# Fitting a nanobody to a helical site on a Sel1 repeat protein

A surface that mixes nonpolar and charged groups poses a double problem. A binder must cover the nonpolar patches closely while leaving each nearby charge either water or a suitable partner. The site considered here, on a Sel1 repeat-containing protein from Brucellaceae, spreads such a mixture over helices and adjoining loops. The binder is a 123-residue nanobody, with three recognition loops called CDR1, CDR2 and CDR3.

Target sequence: MVQSQSLLQRDKPATQDRILLELGLKYAIGRDCEIDVVEAHKWLNIAAIRGNQKAARMRNQVAATMSKSELAAALRGARDWMNAH

Starting nanobody: QVQLVETGGGLVQAGGSLRLSCVASGGNFIPLTMGWFRQAPGKERDFVAGIFAELGVTYYQDSVKGRFTISRDNAKNTVYLQMNSLKPEDTAVYYCKALAGSKGNPNQWFLVWGRGTLVTVSS

Predicted starting complex, target first:
């Protein structure tokens, strides 16, 4: 985790924003992983906070499928990631 | 009772084209994402292309970018995979997958896989 998150911090802002969106899409679509709505929401939310309006719309669509506990976990994960970076 | 049915597979020569269709039927559901995966003989199932159903955002495996196009017909709950410039390494069973929520029941979601359609690309 730290190594991947450190790599994201080292990229140019536009490249980092694209990587955040791609992580969210990866988990929402299931590319090379099982679908994980918590991870999908987390990464789409971070991208949305950084200004990606398309990510915000996708995050909201994912959120509509999530339980309260799943949503809480995703919000906690996004906050934790942003605080460490 | 949601079912995904793939059609459009078959035998084609290298350089040719095929269009796969995946029709969702049954129940009231709201698709969030839909995608195509493929499994070549002796290999694990691998991602090909995906689409965010309502927003139309698409995503492709690098090996198919520029050759394959995923699209969706909202009116028919159908997703397509247009496959151009086919190569023998594209030979596989192609599967459709959907992540969907129940209509009227937010915070519930489920996964559905189709049964697959065989694509064979000969030299």
């Amino acid at each position: 985790m730290v190594q991947s998150q450190s790599l994201l911090q080292r990229d140019k802002p536009a490249t980092q924003d694209r990587i955040l969106l791609e992580l969210g899409l990866k988990y929402a679509i299931g590319r090379d992983c099982e679908i994980d709505v918590v991870e999908a929401h987390k990464w789409l939310n971070i991208a949305a906070i950084r200004g990606n309006q398309k990510a915000a719309r996708m995050r909201n669509q994912v959120a509509a499928t999530m339980s309260k506990s799943e949503l809480a976990a995703a919000l906690r994960g996004a906050r934790d990631w942003m605080n460490a970076h | 009772q949601v079912q995904l049915v793939e059609t459009g597979g078959g035998l084609v020569q290298a350089g040719g084209s095929l269009r796969l269709s995946c029709v969702a039927s049954g129940g009231n559901f709201i698709p969030l994402t839909m995608g195509w995966f493929r499994q070549a003989p002796g290999k694990e199932r691998d991602f090909v292309a995906g689409i965010f159903a309502e927003l139309g955002v698409t995503y492709y495996q690098d090996s198919v970018k520029g050759r394959f196009t995923i699209s969706r017909d909202n009116a028919k709950n159908t997703v397509y995979l247009q496959m151009n410039s086919l190569k023998p390494e594209d030979t596989a069973v192609y599967y459709c997958k959907a992540l969907a929520g129940s209509k009227g029941n937010p915070n519930q979601w489920f996964l559905v896989w189709g049964r697959g359609t065989l694509v064979t690309v000969s030299s």

Every structure and binding effect described here is computed rather than measured. Residues are numbered sequentially along each chain, not by an antibody convention. Each mutant is made from, and compared with, the best design so far, and only improvements are carried forward.

## 1. P106L

P106L, in CDR3, is predicted to be very unfavorable for binding. The proline only grazes target A64, yet with leucine the nanobody cannot be placed reliably on the target. So slight a contact does not explain the loss.

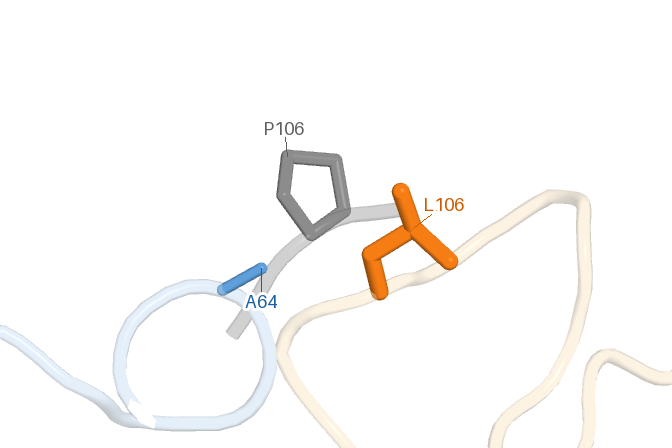
P106L beside target A64, with the old side chain in gray, the new one in orange and the target in blue. Throughout, dashed lines are the polar contacts of just the one model drawn; some don't hold up in repeat predictions, and the text doesn't count them.

## 2. W109R

After W109R, in CDR3, the predicted affinity is higher. Tryptophan rests against target V37 and T65. Arginine keeps both contacts, adding a hydrogen bond to the T65 backbone and a salt bridge with target E70. Its hydrocarbon stem apparently substitutes for the ring while its charged tip reaches new partners. Binder Y59 also gains contact with target L25 and I29. The mutation is kept.

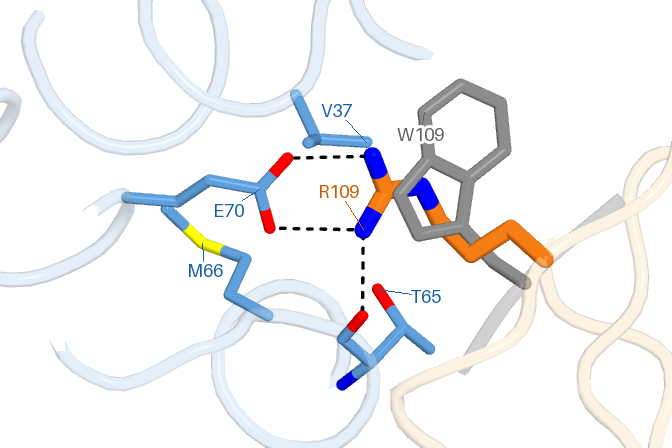
W109R with target V37, T65, M66 and E70.

## 3. R109E

Modelled affinity after R109E is greatly reduced. No dependable bound structure emerges. Glutamate would bring a negative charge toward target E70, probably replacing the arginine's attraction with repulsion.

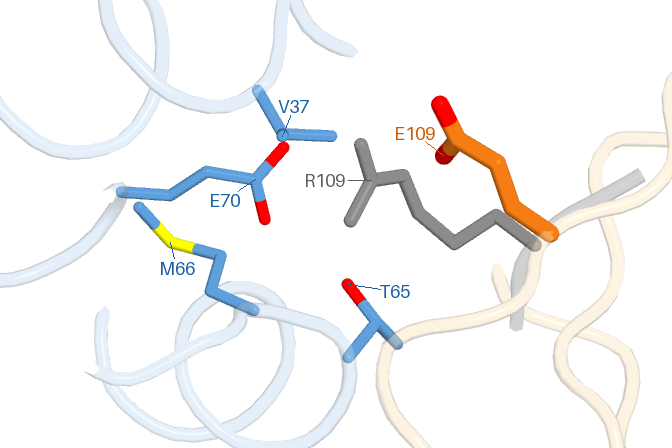
R109E laid onto the earlier design's pose, near target V37, T65, M66 and E70.

## 4. K97I

With K97I, at the base of CDR3, predicted binding gets much worse. Lysine donates a hydrogen bond to the backbone of target I29 and lies against target I35. Isoleucine is shorter and has no side-chain donor, which may be why the mutant has no well-defined position on the target.

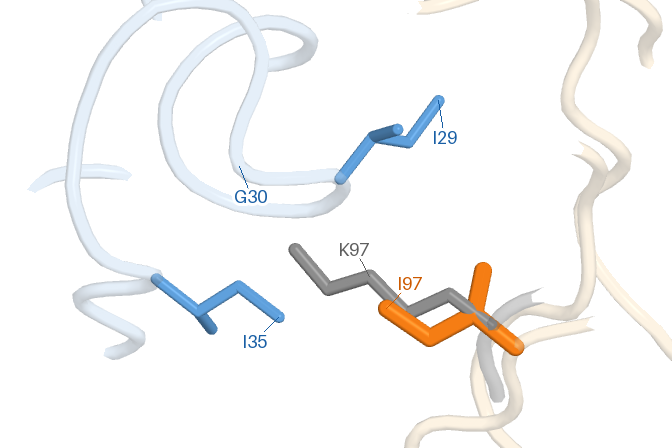
K97I with target I29, G30 and I35.

## 5. L32S

Binding after L32S, in CDR1, is expected to be weaker. Leucine covers target Q61 and V62, whereas serine offers only a hydrogen bond to the Q61 backbone. Neighboring binder T33 also loses its packing against target A28. The new bond seems a poor exchange for nonpolar coverage.

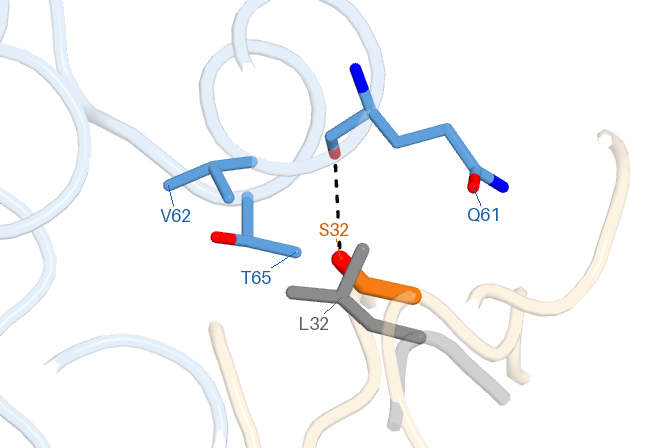
L32S with target Q61, V62 and T65.

## 6. T33F

T33F, also in CDR1, is computed to be highly unfavorable for binding. Threonine fits against target A28 and I29 and hydrogen-bonds to the A28 backbone, but phenylalanine retains only the I29 contact. Binder Y59 loses a hydrogen bond to target R31, and binder K97 leaves target I35. These wider changes suggest that the ring is too large for the space.

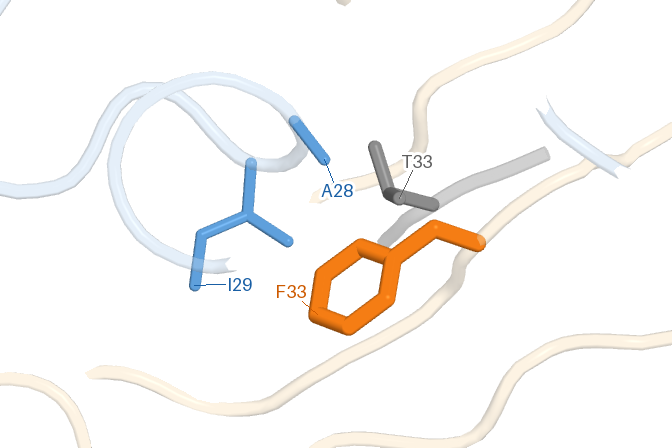
T33F with target A28 and I29.

## 7. F52L

After F52L, in CDR2, the predicted affinity is far lower. Phenylalanine spans a nonpolar patch formed by target L25, A28, M58 and V62, and the leucine mutant yields no trustworthy complex. Being hydrophobic appears insufficient here, since bridging these residues probably takes a broad ring.

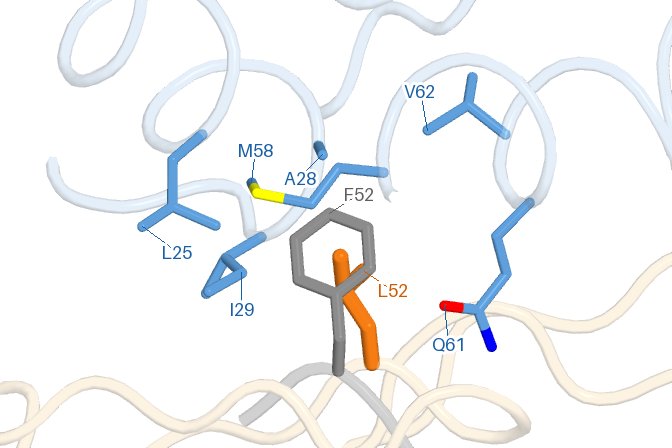
F52L among target L25, A28, I29, M58, Q61 and V62.

## 8. N107G+L111I

Computed affinity after N107G+L111I, both in CDR3, is improved. Asparagine merely brushes target T65, M66 and S67, while glycine makes a backbone-to-backbone hydrogen bond with target A64, perhaps because having no side chain allows a closer approach. At binder position 111, a glancing contact with target I35 becomes firm packing. Both mutations are kept, although neither can be credited alone.

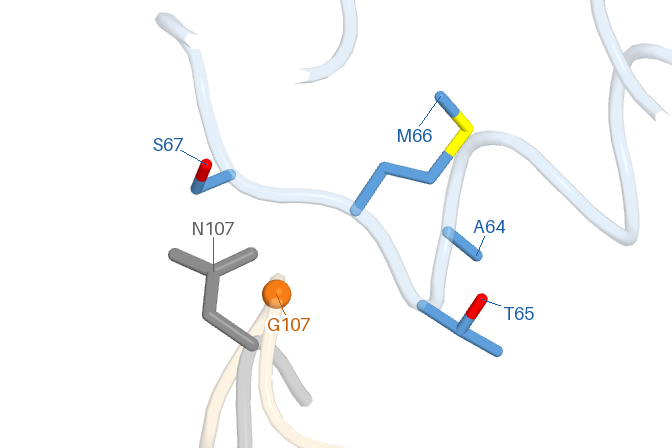
N107G with target A64, T65, M66 and S67.

## 9. P106E

When it comes to P106E, predicted binding stays about where it was. Glutamate, like proline, only skims target A64. Proline therefore seems dispensable, and the earlier loss with leucine remains unexplained.

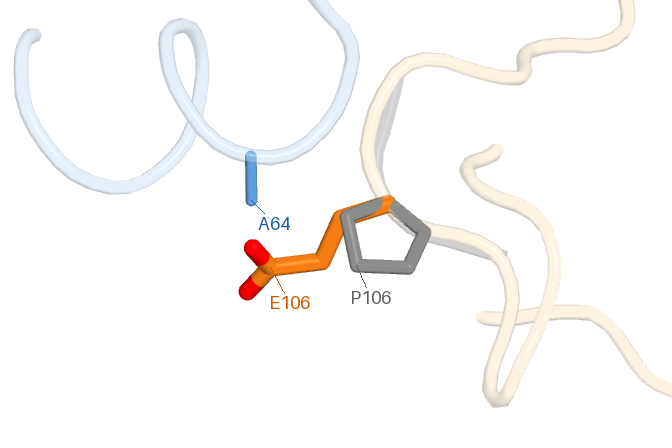
P106E beside target A64.

## 10. R109N

Binding after R109N is predicted to be much weaker. Asparagine still touches target T65 and hydrogen-bonds to both its backbone and its side chain, and binder G107 gains a backbone bond to the same residue. However, the contact with target V37 and the salt bridge with target E70 are gone. Extra local hydrogen bonds apparently cannot replace arginine's reach and charge.

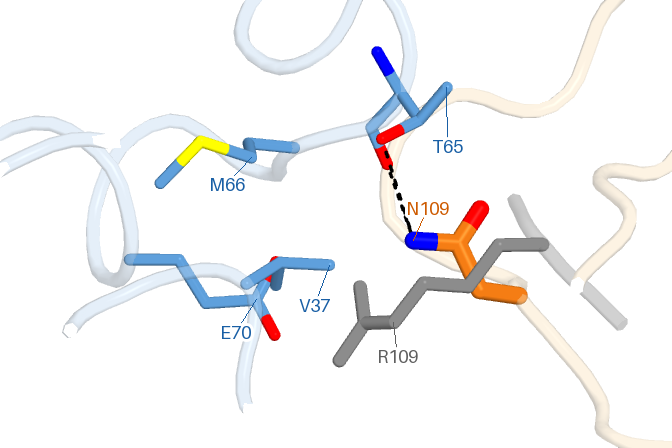
R109N with target V37, T65, M66 and E70.

## 11. N28S+N105R

N28S+N105R is modelled as roughly neutral for binding. Neither binder position, in CDR1 and CDR3 respectively, has a lasting contact with the target before or after mutation, which fits the lack of effect.

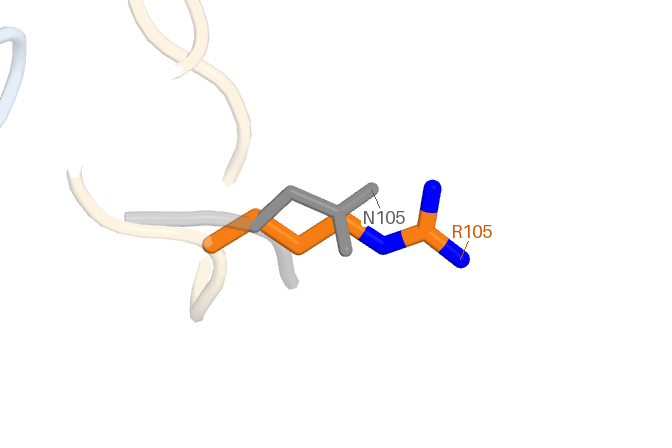
N105R, with no target residue near enough to be drawn.

## 12. L99V

After L99V, in CDR3, the expected affinity is about the same. Both side chains lean on target I35, so the shorter one seems adequate. Elsewhere, binder Y59 gains contact with target E22 and binder G107 bonds to the backbone of target T65, while binder K97 loses I35. Leucine stays.

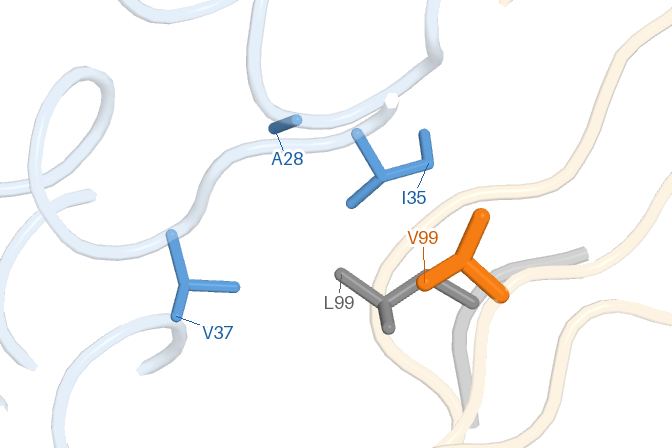
L99V with target A28, I35 and V37.

## 13. L55E

Predicted affinity after L55E, in CDR2, is improved. Leucine lies against target R57, M58 and Q61. Glutamate preserves the first two contacts and forms a salt bridge with R57, so it probably suits this basic stretch of helix better than a purely nonpolar group. Binder E54, Y59 and L99 also pick up contacts with target Q61, E22 and A28, respectively. The mutation is kept.

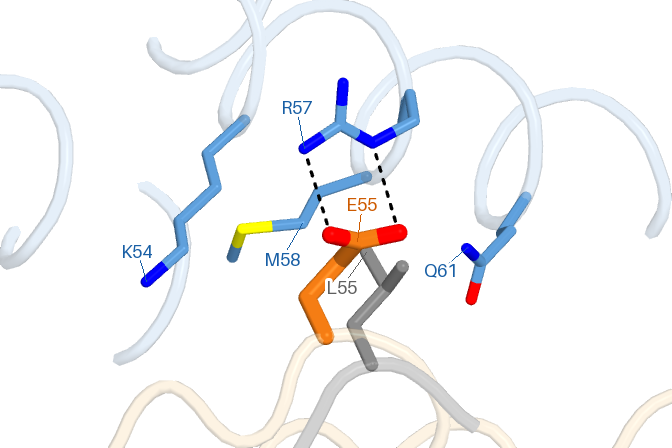
L55E with target K54, R57, M58 and Q61.

## 14. T33Y

With T33Y, modelled binding gets far worse. Like phenylalanine, tyrosine keeps target I29 but gives up both interactions with target A28. Binder F52 trades target V62 for A28, and binder E55 and L99 lose target M58 and A28, respectively. Again, a bulky ring seems to disturb the surrounding fit.

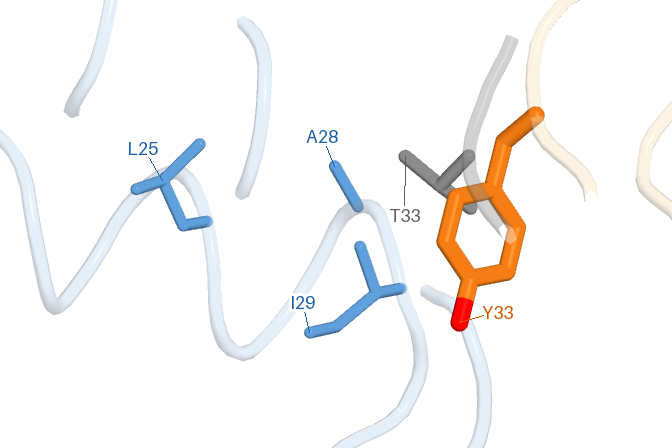
T33Y with target L25, A28 and I29.

## 15. L32N

Binding after L32N is computed to be weaker. Asparagine touches target Q61 and T65 and hydrogen-bonds to the Q61 backbone, but it lacks leucine's contact with target V62. Several CDR2 contacts also rearrange. Serine likewise abandons V62, which points to that nonpolar contact as the valuable one.

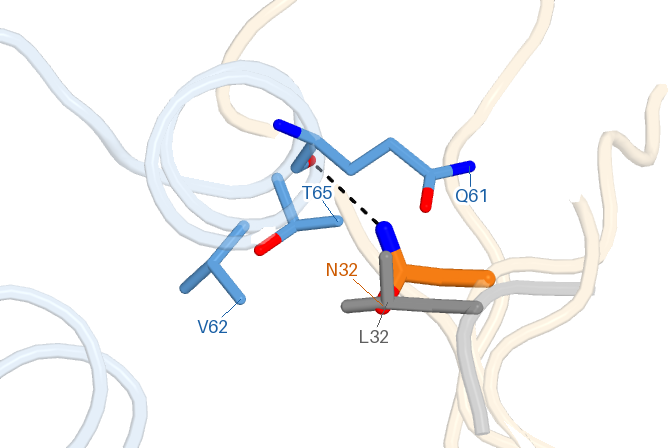
L32N with target Q61, V62 and T65.

## 16. T33A

T33A is predicted to be favorable for binding. Alanine forfeits threonine's hydrogen bond yet still nestles against target A28 and I29. Binder K97 gains packing against I29, while binder F47, in the framework, loses it. Together with the aromatic mutants, this suggests that small size matters more here than the hydrogen bond. The mutation is kept.

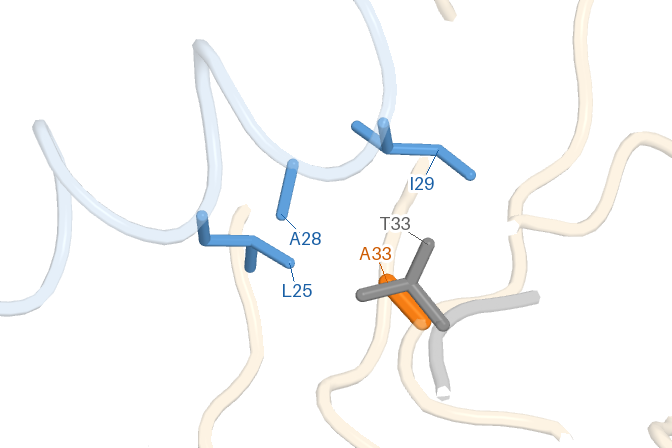
T33A with target L25, A28 and I29.

## 17. K97E+G107S

After K97E+G107S, the computed affinity is much lower. Glutamate still touches target I29 but loses lysine's hydrogen bond to that backbone, along with the contact with target I35. Serine loses glycine's backbone bond to target A64 and only grazes A64, T65 and M66. Either mutation could be responsible, and this mutant cannot separate them.

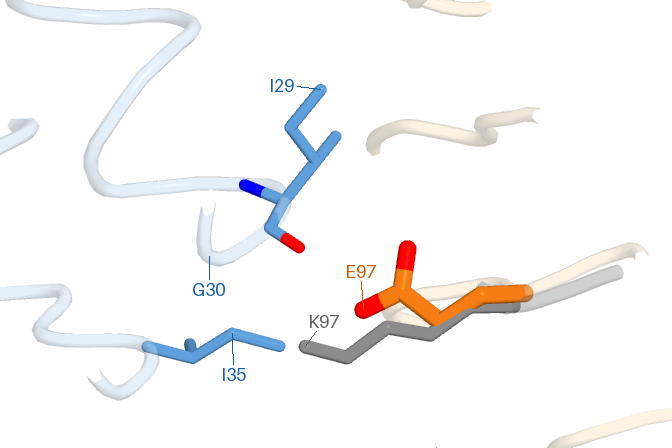
K97E with target I29, G30 and I35.

## 18. G107S

Predicted affinity after G107S alone is reduced. The backbone bond to target A64 again gives way to faint contacts, here from A64 to S67. Asparagine also lacks this bond, so even a small side chain may prevent the close approach. The loss is milder than in the double mutant, implying that K97E carries a cost of its own.

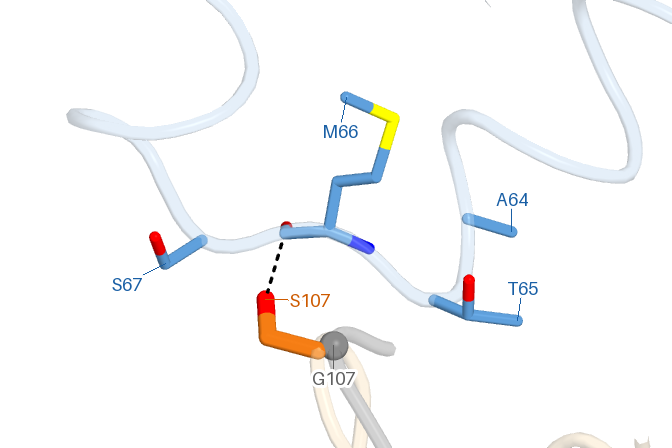
G107S with target A64, T65, M66 and S67.

## What this target wants from a binder

The best design overall carries T33A+L55E+N107G+W109R+L111I. It is predicted to bind far better than the starting nanobody, and its interface is modelled with confidence.

Final sequence: QVQLVETGGGLVQAGGSLRLSCVASGGNFIPLAMGWFRQAPGKERDFVAGIFAEEGVTYYQDSVKGRFTISRDNAKNTVYLQMNSLKPEDTAVYYCKALAGSKGNPGQRFIVWGRGTLVTVSS

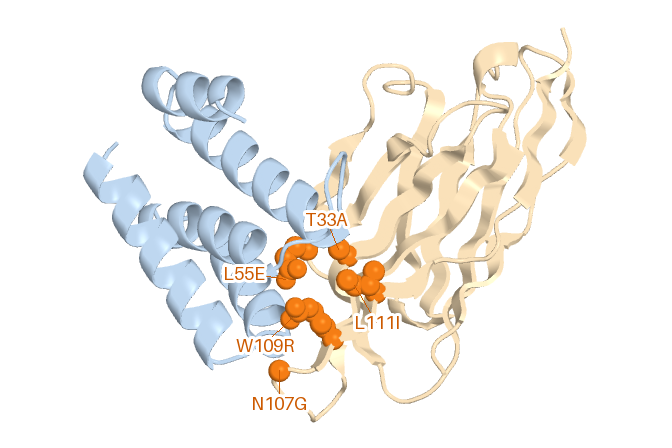
The final complex, with the target in pale blue, the binder in pale orange and the side chains that differ from the start as orange spheres.

The predictions favor a nonpolar center with carefully matched sizes: an aromatic ring at binder position 52 across target L25, A28, M58 and V62, leucine at 32 over target V62, and a small alanine at 33 against target A28 and I29. Aliphatic side chains at binder positions 99 and 111 cover target I35.

Around that center, they favor polar groups with specific partners. Binder E55 pairs with target R57, binder R109 reaches across target V37 and T65 to E70, and binder K97 donates a hydrogen bond to the backbone of target I29. Glycine at binder position 107 appears to let the two backbones meet at target A64.

On the binder, the predictions argue against aromatic bulk at 33, small polar residues at 32, leucine at 52 or 106, serine at 107, and giving up the long basic side chains at 97 and 109. They also suggest that an added hydrogen bond is no gain at this site when it costs a well-fitted nonpolar contact or a salt bridge.